Interviewer: Which surface of the target does the binder cover?

Designer: A largely helical face of a DUF2059 domain-containing protein from Paraglaciecola, mostly hydrophobic, with charged residues at its edges. The 91-residue minibinder lays its fourth helix along it. Every structure and outcome here comes from a model's prediction, not from an experiment.

Interviewer: The target's sequence is: MKHIWIFLIFFSSLSYASDENRDTAKRLFEVLKMDKLLENKAIAYKDQMETLLDSADISEKELLETKEIYSSVIDEVINFLSTKEVLLAFQQSYSETFSKQELEDLIKFYSSPTGKKFLNQSGQLNKAFMAKIAPQFTAILSKLETVSSNGT

The starting binder is: SSEELLEEAAKEINEILDEFLEKLPEIFASGDMGLVQREIDSHESRIESLPVVKELKKADSDTRRKLKYILYLARLFFKFVYYFIYYISNF

Computed backbone of the complex, before any changes:
Amino acid sequence: MKHIWIFLIFFSSLSYASDENRDTAKRLFEVLKMDKLLENKAIAYKDQMETLLDSADISEKELLETKEIYSSVIDEVINFLSTKEVLLAFQQSYSETFSKQELEDLIKFYSSPTGKKFLNQSGQLNKAFMAKIAPQFTAILSKLETVSSNGT
Amino acid sequence: SSEELLEEAAKEINEILDEFLEKLPEIFASGDMGLVQREIDSHESRIESLPVVKELKKADSDTRRKLKYILYLARLFFKFVYYFIYYISNF
Repeated sequence: MKHIWIFLIFFSSLSYASDENRDTAKRLFEVLKMDKLLENKAIAYKDQMETLLDSADISEKELLETKEIYSSVIDEVINFLSTKEVLLAFQQSYSETFSKQELEDLIKFYSSPTGKKFLNQSGQLNKAFMAKIAPQFTAILSKLETVSSNGT
Repeated sequence: SSEELLEEAAKEINEILDEFLEKLPEIFASGDMGLVQREIDSHESRIESLPVVKELKKADSDTRRKLKYILYLARLFFKFVYYFIYYISNF
């Protein structure tokens, strides 16, 4: 029982390496508004986990104990996502993946009016795209239902 | 006794969770939700197949209720990992 709770916390100290591109990657983090993005993702994650806890088929006493522990762990995960360690992990991973010039190209794009629009409206764009393909996907699924019925 | 079997079940379940946690860095780095789900399904199946779990399902109602809670906690653990990856792991 105790060990199950411990294993839900998998924070680790991130290794820091010297990298000539780290300052440039930090500027990219700021242009992308990654802190806001991660905060929004953390809220969605918290809402999902709270929904799961509310739907549990266990005793009221067990549910209260579980909610207390998981609420604390969820808050710890969310707080971790806003730490300097996450910023440094972003800096390291982007500096290892992209050259300084490529990072500067990304910064230039996402700072432009078009880049800002893409960044700010990507969710809306995805919803619009999905809405346009949904009818054909539904039609494909209906073929499965028709084939099943046709076997009678 | 039923209490001894419940402790053994929790111990064996924790061992399976430990094995899953040893794989977690690779699973996490993959970014593949299909892999995440297959690994979860595999480990949940192993938990349900444990002889001690099967034996406890035949026990009295109070023991079965305690087993239900232990299994619920294991399932919740996998959901916690799944939704962390699903919502948080981008880039």

Each replacement is made in the binder's working design, the best so far. How does Leu21→Lys + Phe80→Met change binding?

Designer: It boosts predicted binding, and this becomes the working design. Phe80 lies against the target's Tyr45, Met49, Tyr70, Val73, Ile74 and Val77. Met80 keeps Met49, Tyr70, Val73 and a backbone hydrogen bond to Tyr45, while the binder's Phe84 and Phe91 newly reach the target's Leu81 and Phe90. Flexible methionine may let the helix settle better. Position 21 makes no lasting contact, but the two replacements can't be separated.

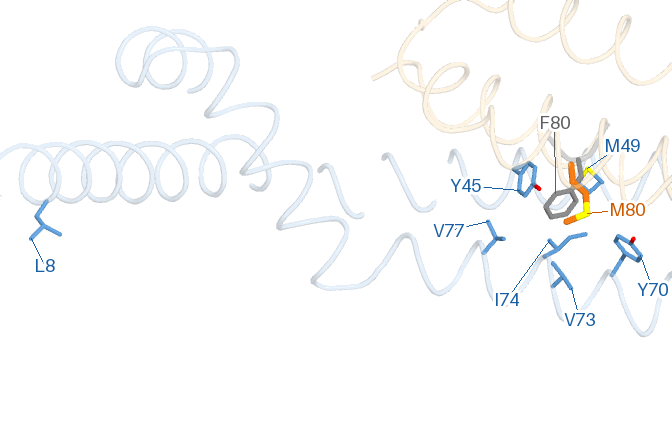
Phe80→Met, with the old side chain gray, the new one orange, and target residues including Tyr45, Met49 and Tyr70 blue. The close-ups each come from a single predicted structure, whose polar contacts are dashed; the discussion ignores those that don't recur across predictions.

Interviewer: Is binding preserved with Tyr87→Asp + Asn90→Asp?

Designer: No, it's predicted to fall. Tyr87 rests against the target's Ala44, Tyr45 and Gln48 and hydrogen-bonds to Gln48. Of those, Asp87 keeps only Tyr45. Both positions retain backbone bonds to the target's Lys41, but neither acid forms a salt bridge. Losing the ring's coverage probably hurts.

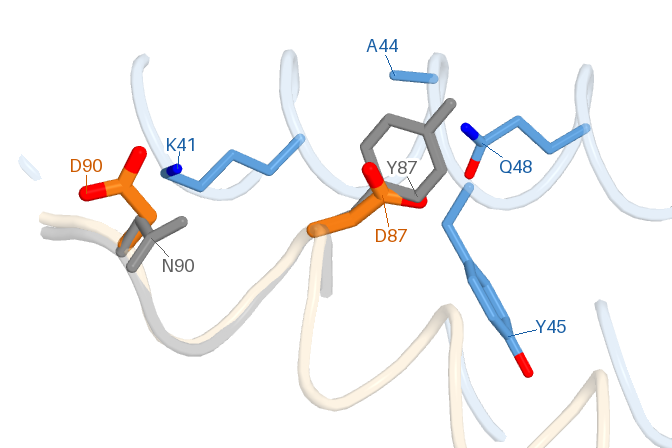
Tyr87→Asp + Asn90→Asp beside the target's Lys41, Ala44, Tyr45 and Gln48.

Interviewer: Does Pro25→Glu + Tyr87→Asp weaken or strengthen the association?

Designer: It weakens it greatly in the prediction, and the binder can't be placed reliably. Asp87 again removes the ring, but the earlier design with it still docked. Pro25, in the first helix, has no lasting target contact, so contacts don't explain the extra damage.

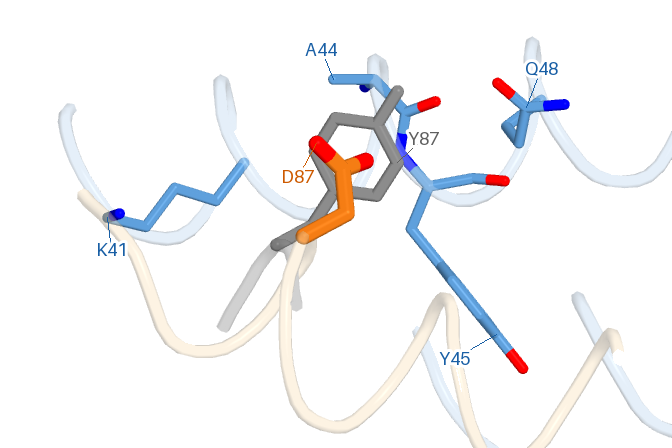
Tyr87→Asp laid onto the earlier pose, near the target's Ala44, Tyr45 and Gln48.

Interviewer: I need something at least as good as the working design. Does Tyr72→Trp + Tyr87→Phe clear that bar?

Designer: It's predicted to match it, so the working design stays. Tyr72 touches the target's loop residues Ala56 and Ile58, and the larger tryptophan adds Leu53 and Thr66. Phe87 keeps the ring contacts but loses the hydrogen bond to the target's Gln48. Either both changes matter little or they cancel.

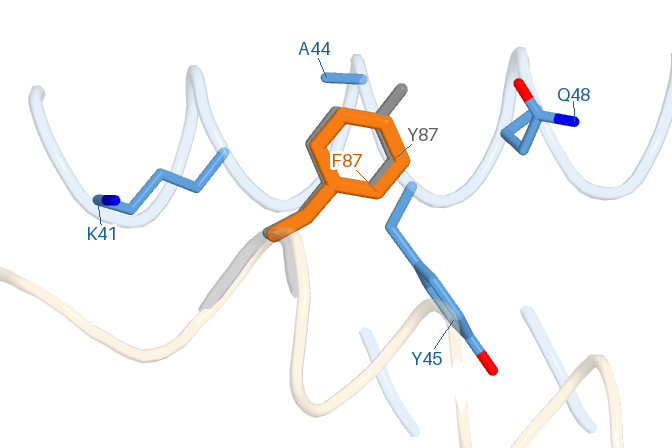
Tyr87→Phe against the target's Ala44, Tyr45 and Gln48.

Interviewer: How does Tyr69→Asp + Tyr87→Pro change affinity?

Designer: It lowers predicted affinity sharply, leaving no dependable docking. Tyr69 lies against the target's Ile58 and Glu62 and hydrogen-bonds to Thr66. Aspartate would put negative charge near that glutamate, while proline removes the ring at 87 and may distort the helix. Either could be responsible.

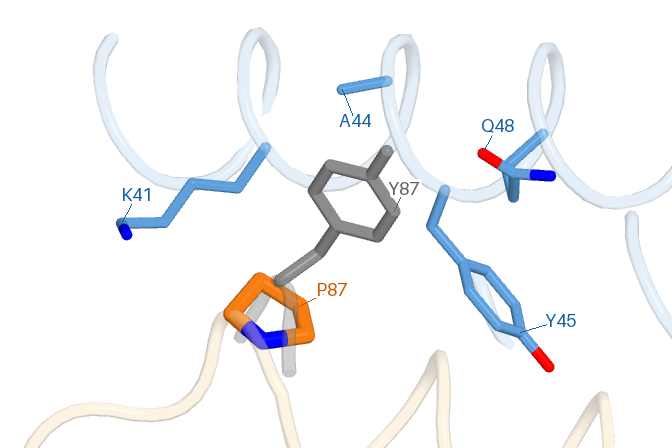
Tyr87→Pro laid onto the earlier pose, near the target's Lys41, Tyr45 and Gln48.

Interviewer: Would you class Arg65→Asn + Lys79→Tyr as affinity-enhancing, affinity-reducing or neutral?

Designer: Neutral, as modelled, and it isn't kept. Asn65 gives up arginine's salt bridge to the target's Glu62, and Tyr79 leans on the target's Leu52 just as lysine does. Salt bridges at an interface's edge compete with water, which may explain why this one seems dispensable.

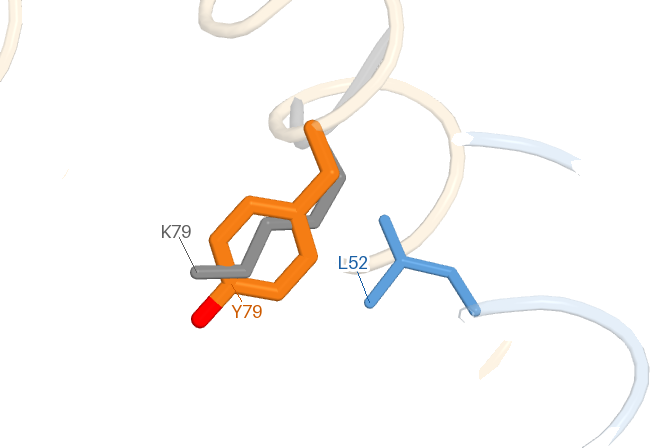
Lys79→Tyr beside the target's Leu52.

Interviewer: Briefly, what does Leu76→Tyr + Phe84→Arg do to binding?

Designer: It erodes predicted binding severely, and the complex has no trustworthy arrangement. Leu76 sits against the target's Leu53 and Tyr70, and Phe84 against Tyr45, Val77 and Leu81. Tyrosine may crowd the first site, and arginine would bring charge into the hydrophobic second.

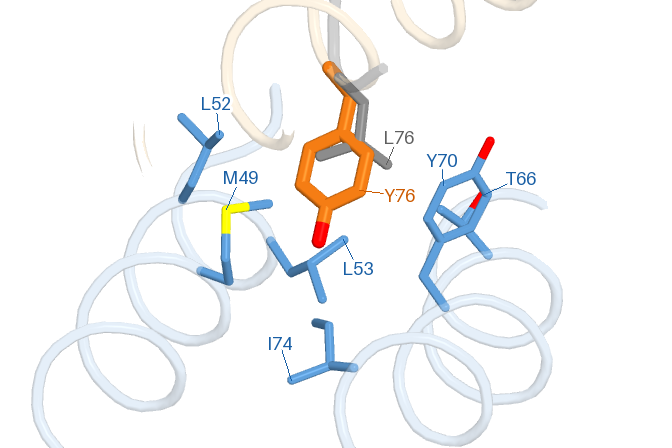
Leu76→Tyr laid onto the earlier pose, among the target's Met49, Leu53 and Tyr70.

Interviewer: Does binding hold up with Tyr72→Phe + Phe77→Gln?

Designer: It's preserved and improved in the prediction, so both replacements join the working design. Phe72 keeps tyrosine's contacts with the target's Ala56 and Ile58. Phe77 has no lasting partner, whereas Gln77 touches and hydrogen-bonds to the target's Tyr70, which the binder's Leu73 now meets too. Glutamine's amide suits a tyrosine neighbor and plausibly helps, though no design isolates it.

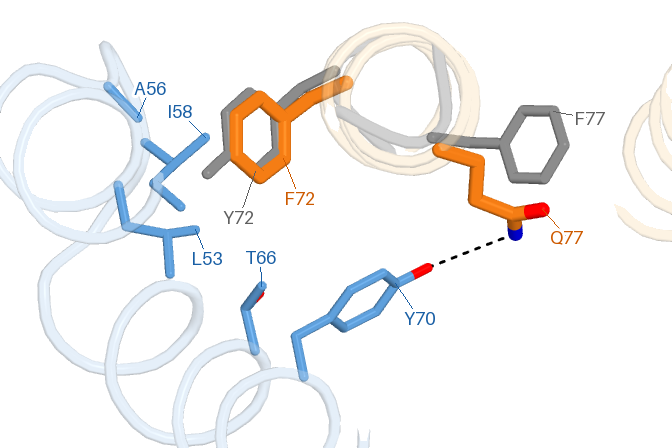
Tyr72→Phe + Phe77→Gln with the target's Ala56, Ile58 and Tyr70.

Interviewer: Is the association stronger or weaker with Asn90→Ser + Phe91→Leu?

Designer: Neither, by the prediction, so we keep the working design. In the binder's tail, Asn90 only grazes the target's Lys41, while Ser90 hydrogen-bonds to it. Phe91 touches the target's Met34, and Leu91 adds Leu37, Leu38 and Lys41. A mobile chain end may gain little from extra contacts.

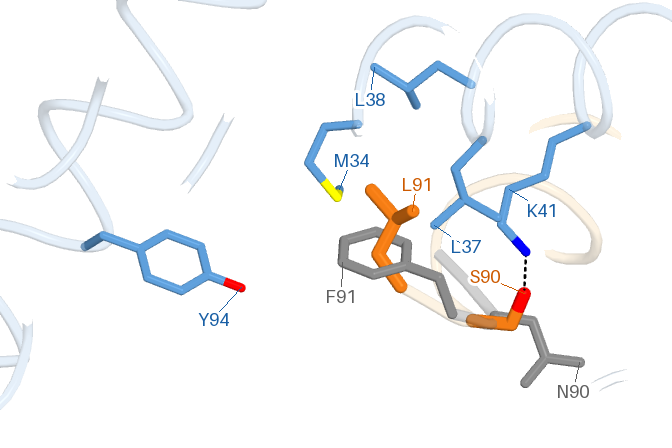
Asn90→Ser + Phe91→Leu near the target's Met34, Leu37, Leu38 and Lys41.

Interviewer: Does Met80→Tyr + Phe84→Val at least equal the working design?

Designer: No, it's predicted to fall far short. Tyr80 trades methionine's contacts with the target's Met49 and Tyr70 for Tyr45, Val73 and Val77, and loses the backbone bond. Val84 keeps Tyr45 but no longer reaches Val77 or Leu81. The binder's Leu73 and Gln77 also lose contact with Tyr70. Phenylalanine docks at 80 in the starting design, so I suspect the added hydroxyl or the gap at 84 more than the ring itself.

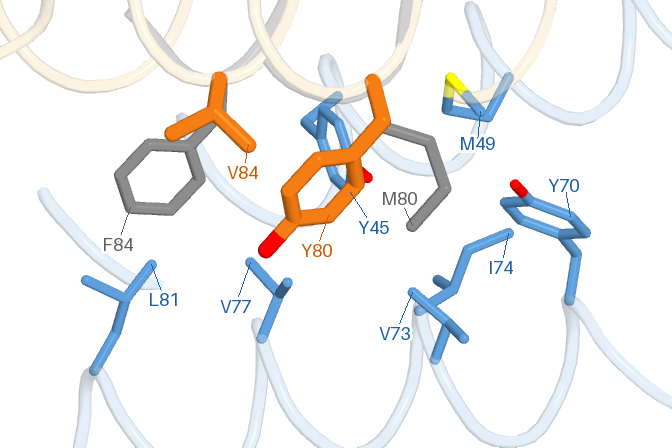
Met80→Tyr + Phe84→Val among the target's Tyr45, Met49, Tyr70, Val77 and Leu81.

Interviewer: What happens to affinity with Met80→Arg + Ile88→Lys?

Designer: Predicted affinity drops steeply, and the binder's position becomes uncertain. Met80 lies against the target's Met49 and Tyr70, and Ile88 against Lys41 and Leu81. Both replacements put positive charge on hydrophobic surface, probably at a high cost in lost hydration, and Lys88 may also repel the target's Lys41.

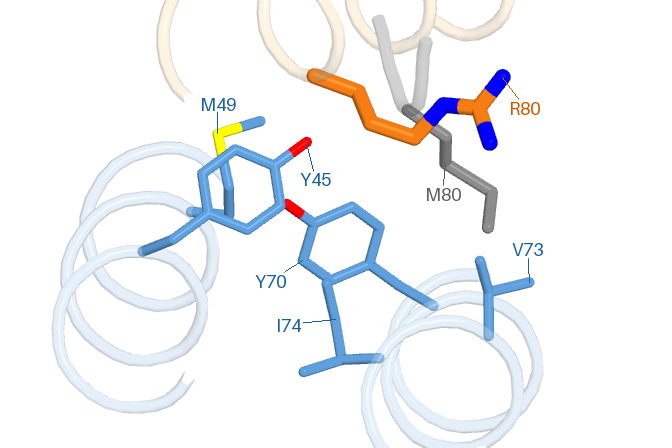
Met80→Arg laid onto the earlier pose, among the target's Tyr45, Met49 and Tyr70.

Interviewer: Is His43→Phe + Ile88→Phe enhancing, reducing or neutral?

Designer: Neutral in the model, and not carried forward. Position 43, in the second helix, stays clear of the target. Phe88 keeps isoleucine's partners, the target's Lys41 and Leu81, and adds Leu38, Ala42 and Tyr45, while the binder's Leu73 slips off Tyr70. There seems to be room for a ring at 88, without a net benefit.

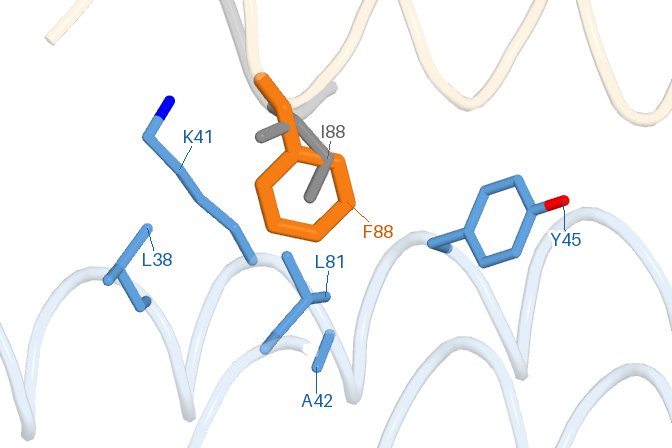
Ile88→Phe among the target's Leu38, Lys41, Ala42, Tyr45 and Leu81.

Interviewer: How does Tyr69→Leu + Tyr87→Asn affect binding?

Designer: It erodes predicted binding. Leu69 still meets the target's Ile58 and Glu62 but cannot hydrogen-bond to Thr66. Asn87 keeps the hydrogen bond to the target's Gln48, yet its close packing shrinks to Tyr45. The binder's Lys68 also loses its bond to the backbone of the target's Asp57. This hints that a hydrogen bond can't substitute for the ring at 87, though Leu69 may share the blame.

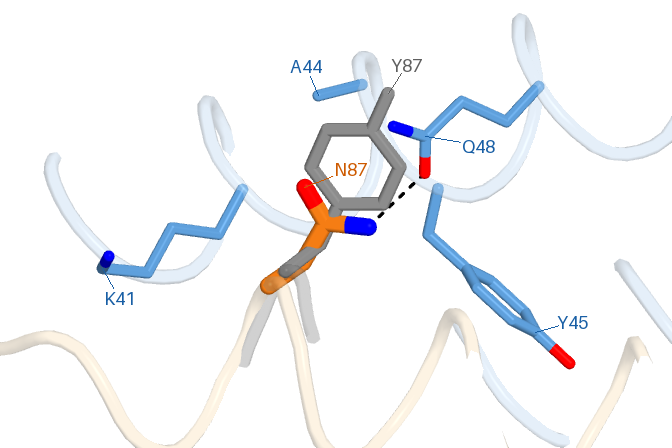
Tyr87→Asn beside the target's Ala44, Tyr45 and Gln48.

Interviewer: Is binding maintained with Leu73→Tyr + Tyr87→Phe?

Designer: No, it's predicted to decline. Leu73 touches the target's Tyr70, and Tyr73 adds Thr66 and a backbone bond to Tyr70. Phe87 again keeps the ring contacts without the bond to the target's Gln48. Since Phe87 was tolerated alongside Trp72, the bulk at 73 is suspect, but the contacts don't settle it.

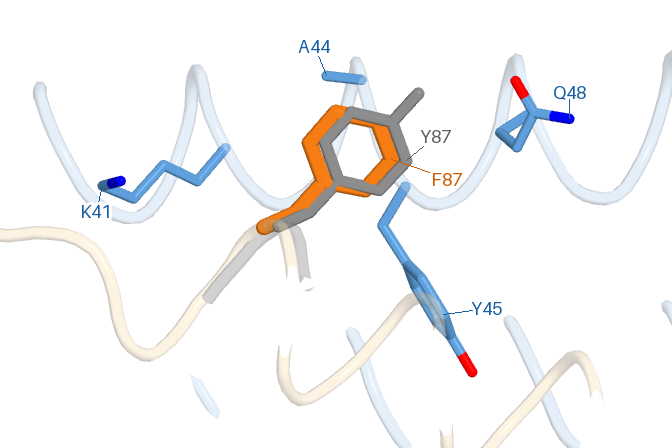
Tyr87→Phe next to the target's Lys41, Ala44, Tyr45 and Gln48.

Interviewer: Does Arg65→Lys + Phe91→His loosen or tighten the association?

Designer: It's expected to do neither, and the working design stands. Lys65 merely brushes the target's Glu62, where arginine forms a salt bridge, and His91 lets go of the target's Met34. Both ends of the interface appear forgiving.

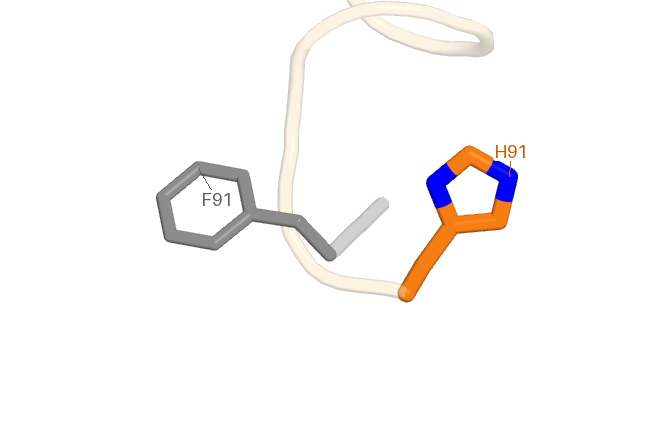
Phe91→His, with the old binder laid onto the new pose and no target residue close enough to draw.

Interviewer: Is Leu76→Ala + Tyr87→Met at least as good as the working design?

Designer: No, it falls well below it in the prediction. Ala76 keeps the target's Tyr70 but loses Leu53, probably leaving a cavity. Met87 holds on to the target's Tyr45 but shifts from Ala44 and Gln48 toward Lys41 and Leu81, and the binder's Ile88 loses those same partners. Hydrophobicity without the right shape seems insufficient.

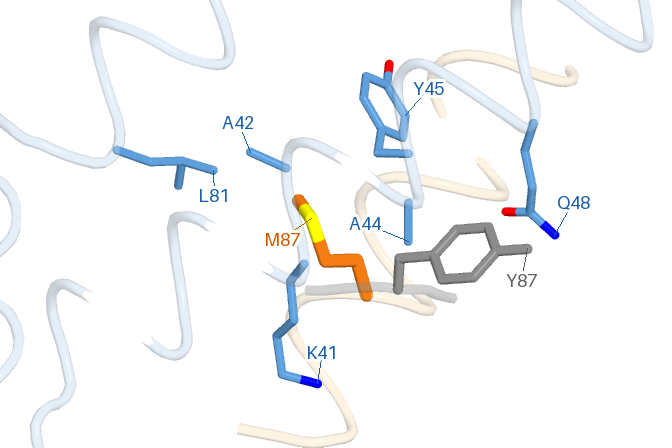
Tyr87→Met among the target's Lys41, Ala44, Tyr45, Gln48 and Leu81.

Interviewer: How does affinity respond to Gly34→Asp + Phe91→Ile?

Designer: Predicted affinity stays about the same, so neither is kept. The binder's position 34, in the second helix, makes no lasting contact. Ile91 retains the target's Met34 and adds Leu38, Lys41, Phe90 and a backbone bond to Tyr94. Once more, extra contact at the tail brings no evident gain.

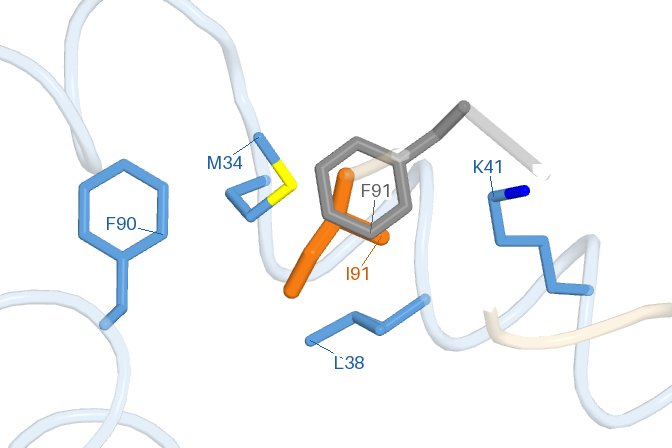
Phe91→Ile, with the old binder laid onto the new pose, near the target's Met34, Leu38, Lys41 and Phe90.

Interviewer: Which design comes out best overall?

Designer: The one carrying Leu21→Lys + Phe80→Met + Tyr72→Phe + Phe77→Gln. Its predicted binding is far better than the starting binder's, and its interface is modelled with confidence.

Its sequence is: SSEELLEEAAKEINEILDEFKEKLPEIFASGDMGLVQREIDSHESRIESLPVVKELKKADSDTRRKLKYILFLARLQFKMVYYFIYYISNF

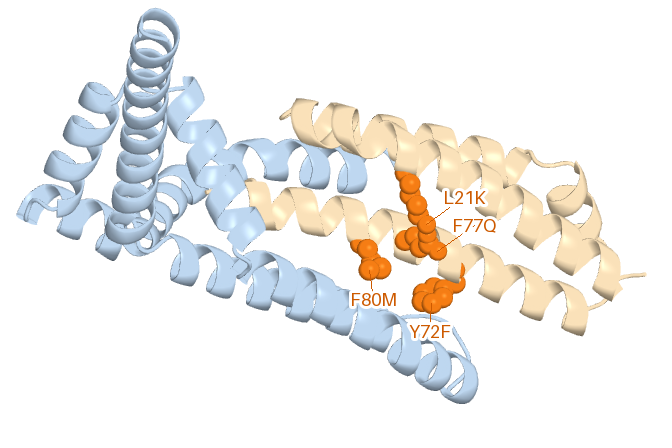
The whole final complex, with the target pale blue, the binder pale orange, and side chains that differ from the start as orange spheres.

Interviewer: So what does this target want from a binder?

Designer: The predictions favor a helix with a well-fitted hydrophobic face, though paired replacements leave each position's share uncertain. The binder's Leu76, Met80, Phe84 and Ile88 cover the target's strip from Leu53 and Tyr70 through Met49 and Val77 to Leu81. Tyr83 and an aromatic ring at 87, preferably tyrosine, lie over the target's Tyr45 and Gln48.

Further along, they favor Gln77 and Leu73 against the target's Tyr70, an aromatic at 72 over Ala56 and Ile58, and Tyr69 bonding to Thr66, with Lys68 pairing with the target's Asp57. Binder positions 65, 79, 90 and 91 tolerate variety.

They argue against charge at 80, 84 or 88, shrinking 76 or 84, tyrosine at 73, 76 or 80, and removing the ring at 69 or 87. Extra contacts alone don't reliably improve predicted binding.